Antibody Fv substitutions against an SCP-2 sterol transfer family protein

Target, an SCP-2 sterol transfer family protein from Actinomycetes (possibly one domain of it): MGVFKDEDEVYRYLGKIFQVSLADPELGPKLRKVGSVLKLNQTDPESTIVIDFGEGVVQLGREGGTPVTRPIDAELEMLADTAHRFWLGKVNVALAMARGQIKTKGKVSAVMKVVPITKPLFGTYEDILREAGRADLVDAVN

Starting Fv: VH: QVQLQESGPGLVKPSQTLSLTCSFSGFSLTSRVVSVGWIRQPSGKGLEWLAYINYKDTKYYNPSLKSRLTISKDTSKNQVSLKITSVTAADTAVYFCARAYGGYGDYWGQGTLVTVSS VL: DIQMTQSTSSLSASVGDRVTITCRASQRISTFLAWYQQKPGKAVKLLIYYISSLQSGVPSRFSGSGSGTDYTLTISSLQQEDFATYFCQQGFNYPVTFGQGTKLEIK

Predicted starting complex, target first:
């Protein structure tokens, strides 16, 4: 059993970090300038997050909300726990791709352009969890 | 449980300085994702954002009022204060304190009425 | 400054109706739109953030949608407690700005 009980928890936390980062006065403009359109498919639990960094759109799940309309540059597949560990600063993306922990289809460069910008957000992700009363999810990571 | 409560003078004379304090609980202004700030609502009118202050003391002001506004915090007391100088009748409003999470006010106080009158 | 326009100042509807409230931004605001409920004598309550994300504790009959400059708040089956004024808010640029509000009156 992974750290998230259902896809609503994935959207509440992993979806939230994208929304918060795009709203950030300093990081948001940098992310929009990179402009990648990424589809993130997590398993255990199954969940989908599509981000158009250029338009600042975060689509949570397959239905409802504001859809991403620009073409997807890259699709990623990983355990939801891998995505969680990434946002806690515990995952090297290039190494995880080499080990098959993150599977990528499409333009790997669109993924790798975003990764350096996310480093200041690792503390922010932890703060999202703490503000939600979910410090247990920080502690659940080795 | 997050709660915010405004306190203010109720009545202020024109040209004086309006001072407001927001006392909050259930969180500390130490998180990267929260700010605390002020929104006002004149009678029968819409909401007007005034200012936010974040954990590292970055301050954001409504430019139309910036010359008259000062926001400050006391992190140890869980308080955020607002001063508005040189008040006029146009400053008569209900003043709300709110916590902004990711740019949106997720918890608000009940509001405090301030009347500017001779 | 980004102006937020709610062209309808008041609506009347019956319990059980589907209600849609609209908001237009003077320029594109990306995902940075929120909806608030203000009831007489009560604190303002966040309903929807980032266009369509439902705030914790908000009933599922509330939903948000939109893109570009045009946004909607929908109440799928109006309840008596939904009598309130509803405001949209953009967070794309400072200053933060709100729509003028739409007062929902229940027949």
């Amino acid at each position: 059993m992974g750290v998230f009980k259902d896809e609503d928890e994935v959207y509440r936390y992993l979806g939230k970090i994208f929304q918060v980062s795009l709203a950030d006065p300093e990081l948001g403009p940098k992310l929009r300038k990179v402009g990648s359109v990424l589809k993130l498919n997590q398993t255990d639990p199954e969940s989908t997050i599509v981000i158009d960094f250029g338009e600042g759109v975060v689509q949570l799940g397959r239905e409802g909300g504001t859809p991403v309309t620009r073409p997807i540059d890259a699709e990623l597949e990983m355990l939801a726990d891998t995505a969680h560990r990434f946002w806690l600063g515990k995952v090297n993306v290039a190494l995880a791709m080499a080990r098959g922990q993150i599977k990528t289809k499409g333009k790997v460069s669109a993924v790798m352009k975003v990764v350096p910008i996310t480093k200041p957000l690792f503390g922010t992700y932890e703060d999202i969890l703490r503000e939600a009363g979910r410090a247990d999810l920080v502690d659940a990571v080795n | 449980q997050v709660q915010l409560q405004e306190s203010g003078p109720g009545l202020v004379k024109p040209s004086q300085t309006l001072s407001l304090t927001c006392s909050f609980s259930g969180f500390s202004l130490t998180s990267r994702v929260v700010s605390v700030g002020w929104i006002r609502q004149p009678s029968g009118k819409g909401l007007e954002w005034l200012a936010y202050i974040n954990y590292k003391d970055t301050k954001y002001y409504n430019p139309s009022l910036k010359s008259r506004l000062t926001i400050s915090k006391d992190t140890s007391k869980n308080q955020v204060s607002l001063k508005i100088t040189s008040v006029t009748a146009a400053d008569t409003a209900v003043y709300f304190c709110a916590r902004a999470y990711g740019g949106y006010g997720d918890y608000w106080g009940q509001g405090t009425l301030v009347t500017v009158s001779s | 400054d980004i102006q937020m326009t709610q062209s309808t100042s008041s609506l009347s509807a019956s319990v059980g109706d589907r209600v849609t409230i609209t908001c237009r931004a003077s320029q594109r605001i990306s995902t940075f739109l929120a909806w608030y409920q203000q009831k007489p004598g009560k604190a303002v309550k966040l309903l929807i953030y980032y266009i369509s994300s439902l705030q914790s504790g908000v009933p599922s009959r509330f939903s948000g949608s939109g893109s570009g400059t045009d946004y909607t708040l929908t109440i799928s089956s109006l309840q008596q407690e939904d009598f309130a004024t509803y405001f949209c808010q953009q967070g794309f640029n400072y200053p933060v700005t709100f729509g003028q509000g739409t007062k929902l009156e229940i027949k």

The site spans helical target residues, including K16, Q19, V20, L22, A23, E26, T124, D127, I128 and E131, the strand G56 to V58, and loop residues P25, E55 and T66. Binder residues carry H: for the heavy chain or L: for the light chain, and target residues have no prefix. Numbering is sequential along each chain.

All structures and outcomes here come from computer prediction, not measurement. Each design is compared with the template, the best design so far, which is initially the starting Fv.

1. L:S30 hydrogen-bonds to the backbone of E55 and G56. What does L:S30→D do? Prediction: Binding is expected to be far weaker, and the Fv cannot be placed with confidence. A negative charge beside acidic E55 is a likely cause.

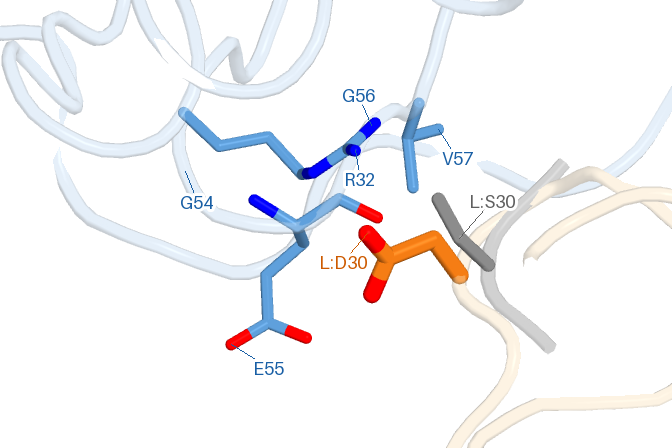
L:S30→D near E55, G56 and V57, with the old side chain gray, the new one orange and target residues blue. These views use one predicted model apiece and draw its polar contacts as dashes; some don't hold up in repeat predictions, and the text doesn't count them.

2. H:K56 forms a salt bridge with E26. How does H:K56→R compare? Prediction: The modelled interface deteriorates. Arginine keeps the bridge, while H:Y101 gains packing on K16 and L:S30 a hydrogen bond to the V57 backbone, so the contacts do not explain the decline.

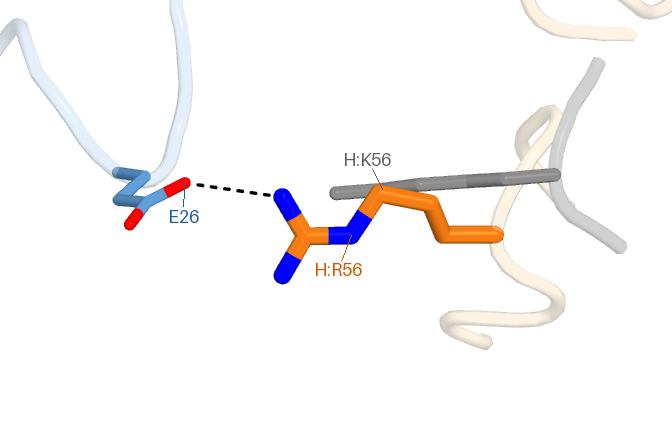
H:K56→R beside target E26.

3. L:Y50 rests against Q19. What follows from L:Y50→K? Prediction: The substitution is predicted to be severely damaging, and no reliable complex emerges. A flexible, charged lysine probably cannot replace the broad packing surface of the ring.

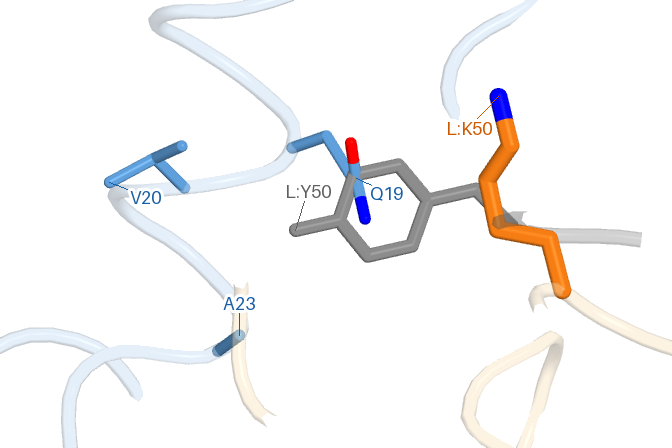
L:Y50→K with target Q19, V20 and A23.

4. H:V34 only grazes E131. What is the effect of H:V34→N? Prediction: Predicted binding is about the same, and the template stays. Asparagine hydrogen-bonds to E131, and H:V33 gains packing on I128. The new bond may only repay the cost of removing water from the polar groups.

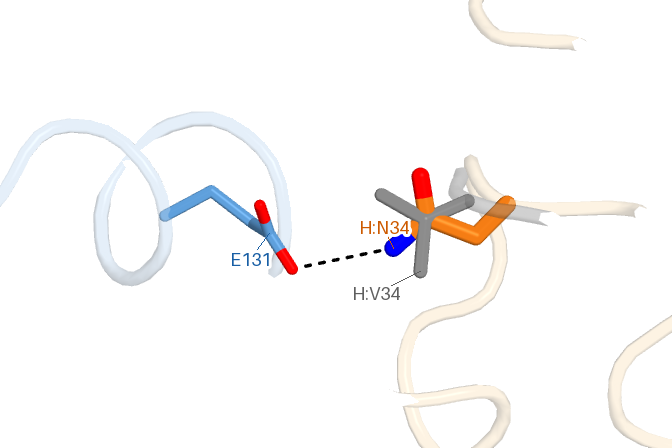
H:V34→N beside target E131.

5. What if the same valine, at the edge of E131, undergoes H:V34→I? Prediction: The design is predicted to bind more tightly and becomes the template. Isoleucine packs against E131, and L:S52 gains a hydrogen bond to the G65 backbone. The extra carbon plausibly closes a small gap.

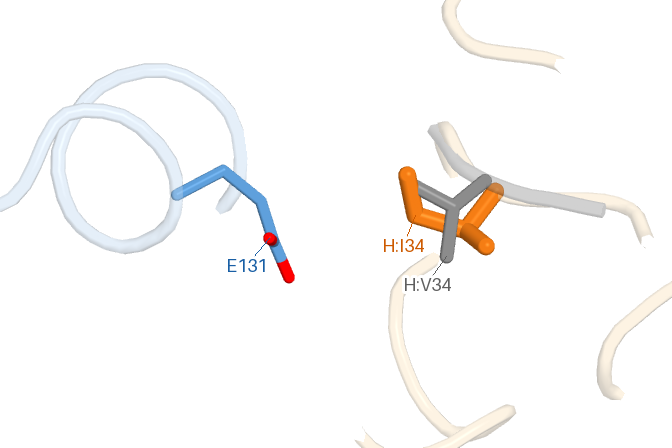
H:V34→I beside target E131.

6. H:R99 makes a salt bridge with E131. How does H:R99→S fare? Prediction: Predicted binding is much weaker, with no dependable arrangement of the partners. Serine is short and neutral, so loss of the charge pair is the likely reason.

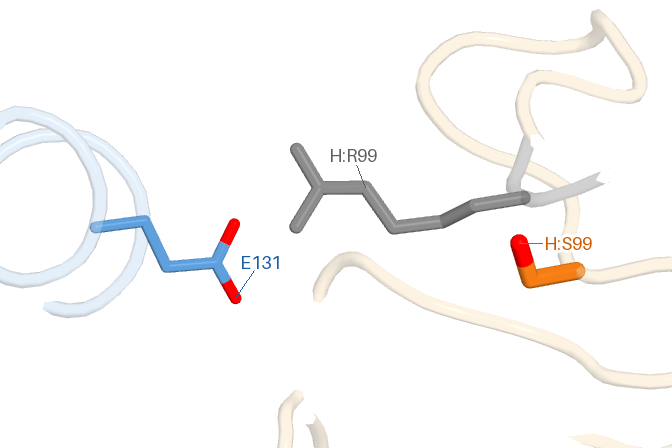
H:R99→S beside target E131.

7. L:S52 now hydrogen-bonds to the G65 backbone. What does L:S52→T change? Prediction: It is predicted to be tolerated, without displacing the template. Threonine merely brushes G64 and G65, while L:Y94 gains packing on P25. The serine's bond appears dispensable or offset.

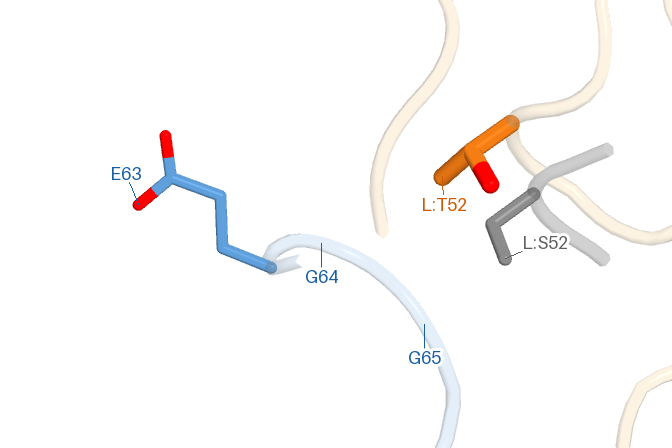
L:S52→T with target E63, G64 and G65.

8. L:S53 hydrogen-bonds to Q19. What happens with L:S53→N? Prediction: Modelled binding is essentially unchanged, and serine stays. Asparagine hardly reaches Q19 and L:Y49 loses its packing on K16, but H:R32 packs against D127 and L:Y94 against P25. These shifts may cancel out.

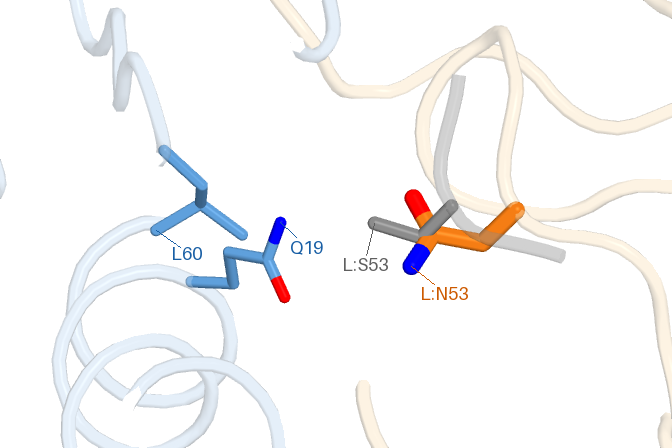
L:S53→N with target Q19 and L60.

9. H:V33 lightly contacts V20, T124, I128 and E131. What comes of H:V33→M? Prediction: The design is predicted to bind far more weakly, and its placement is uncertain. The space between these helical residues may be too shallow for the longer methionine.

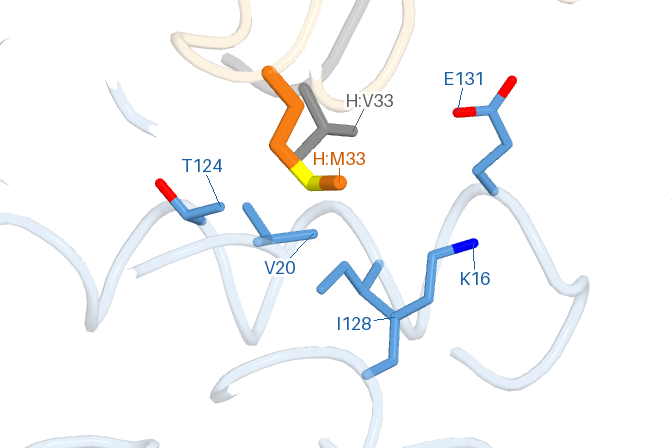
H:V33→M among target K16, V20, T124, I128 and E131.

10. L:F32 lies against L22 and A23. How does the interface respond to L:F32→W? Prediction: The modelled interface deteriorates. Tryptophan keeps both contacts, but L:T31 loses a hydrogen bond to the G56 backbone, and packing is lost between H:S31 and E131 and between L:Y49 and K16. The larger ring may push the partners out of alignment.

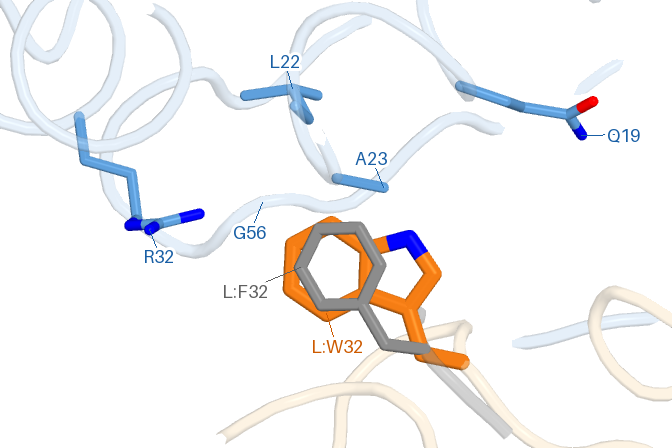
L:F32→W with target Q19, L22, A23, R32 and G56.

11. H:Y101 makes glancing contact with K16 and I128. What does H:Y101→W bring? Prediction: It is predicted to be highly damaging, leaving no trustworthy model of the complex. The bulkier indole may not fit, although there are no contacts to confirm this.

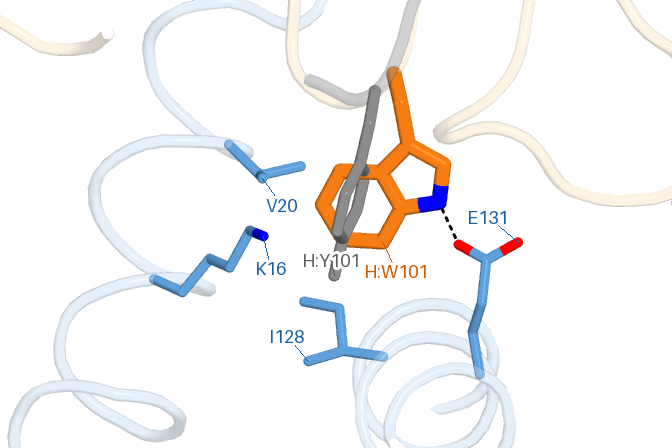
H:Y101→W with target K16, V20, I128 and E131.

12. How does L:F32→L compare with the phenylalanine resting on L22 and A23? Prediction: Predicted binding is stronger, and leucine joins H:I34 in the template. It packs on A23 alone, H:I34 loses its packing on E131, and hydrogen bonds from L:S30 to E55 and L:T31 to G56 disappear. These losses do not explain the gain, but leucine, phenylalanine and tryptophan together suggest that this hydrophobic patch prefers less bulk.

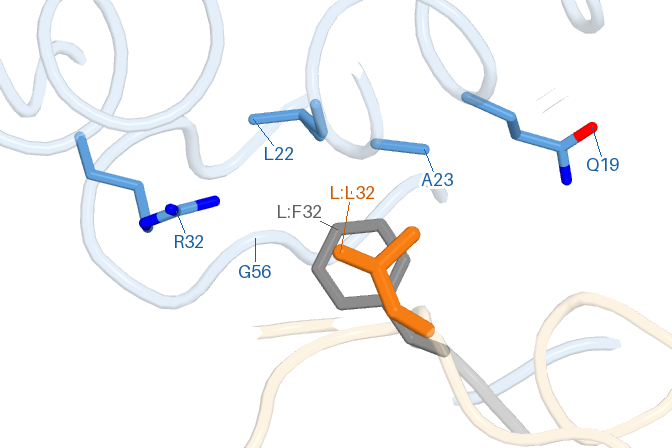
L:F32→L with target Q19, L22, A23, R32 and G56.

13. In this template, H:Y101 packs against E131. What results from H:Y101→H? Prediction: The modelled interface deteriorates sharply, even though histidine hydrogen-bonds to E131. Since both a smaller and a larger ring fare poorly, tyrosine's particular shape and chemistry probably matter.

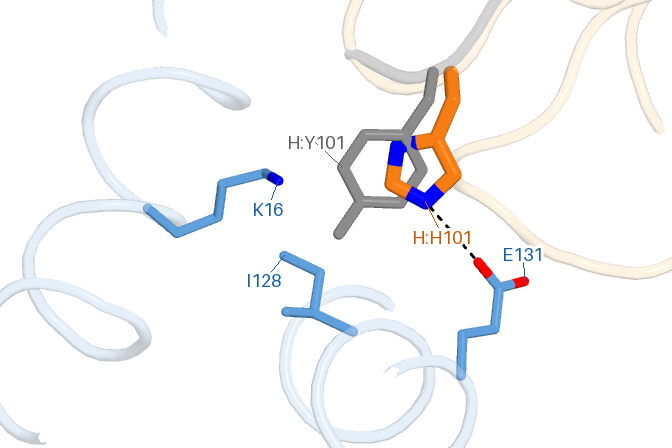
H:Y101→H with target K16, I128 and E131.

14. L:S30 now sits against G56. What is the effect of L:S30→G? Prediction: The design is predicted to bind far more tightly and becomes the template. Glycine makes a backbone-to-backbone hydrogen bond with E55, H:V33 gains packing on V20 and T124, and H:I34 regains E131. Having no side chain may let the loop settle closer, which aspartate would oppose.

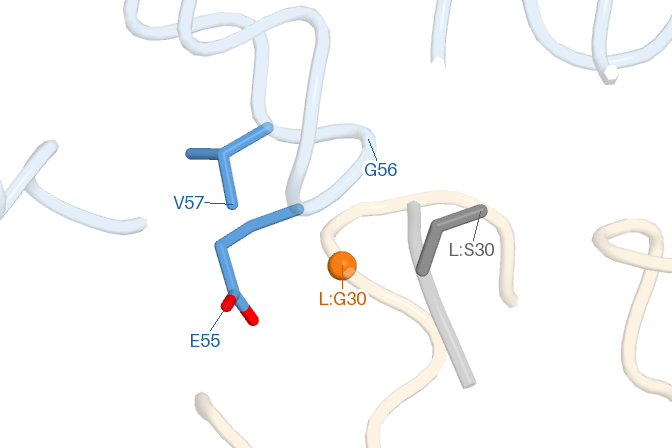
L:S30→G with target E55, G56 and V57.

15. L:I51 packs against T66. How does L:I51→A fare? Prediction: The substitution is predicted to be tolerated but is not carried forward. Alanine scarcely contacts T66, and L:T31 loses its hydrogen bond to Q19, suggesting that neither interaction is essential.

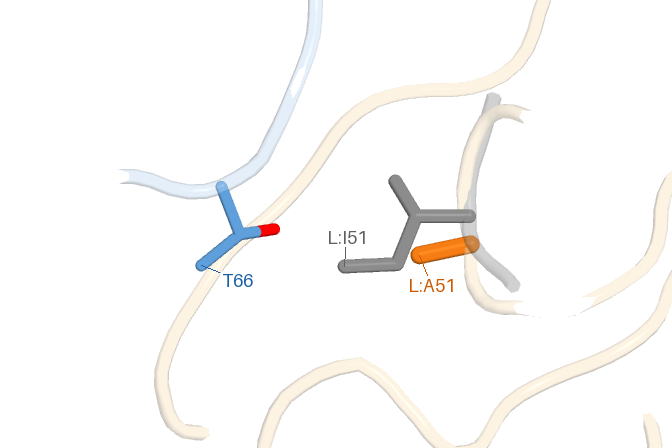
L:I51→A beside target T66.

The best design overall is design 14, which combines H:V34→I, L:F32→L and L:S30→G and is predicted to bind far more tightly than the starting Fv.

Its sequence: VH: QVQLQESGPGLVKPSQTLSLTCSFSGFSLTSRVISVGWIRQPSGKGLEWLAYINYKDTKYYNPSLKSRLTISKDTSKNQVSLKITSVTAADTAVYFCARAYGGYGDYWGQGTLVTVSS VL: DIQMTQSTSSLSASVGDRVTITCRASQRIGTLLAWYQQKPGKAVKLLIYYISSLQSGVPSRFSGSGSGTDYTLTISSLQQEDFATYFCQQGFNYPVTFGQGTKLEIK

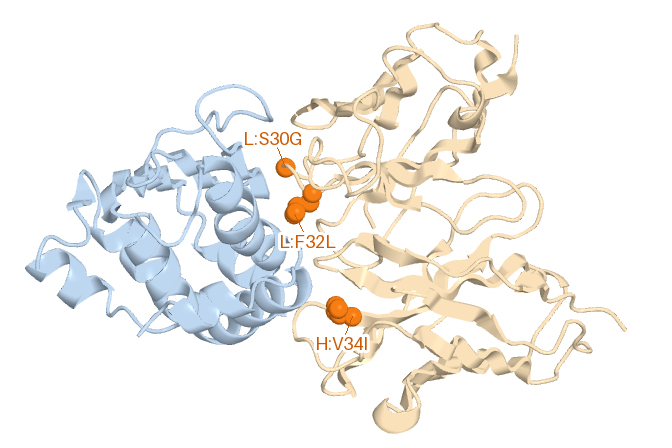
The final complex, with the target pale blue, the binder pale orange and side chains that differ from the start as orange spheres.

Around E131 and the neighboring helical surface, the predictions favor a long positive side chain at H:99, tyrosine at H:101, compact valine at H:33 and isoleucine at H:34. On the light chain, they favor glycine at L:30 beside E55, a medium-sized hydrophobic leucine at L:32 against L22 and A23, and tyrosine at L:50 against Q19. The final model also pairs H:R32 with D127, L:R28 with E55 and L:T31 with the target strand, although no substitution probes these positions. L:51, L:52 and L:53 each tolerate the one alternative tried.

The predictions argue against negative charge at L:30, lysine at L:50, arginine in place of H:K56, removal of the H:R99 salt bridge, extra bulk at H:33 or L:32, and tryptophan or histidine at H:101. Overall, they favor a close fit of size and shape, which an added side-chain hydrogen bond does not necessarily supply.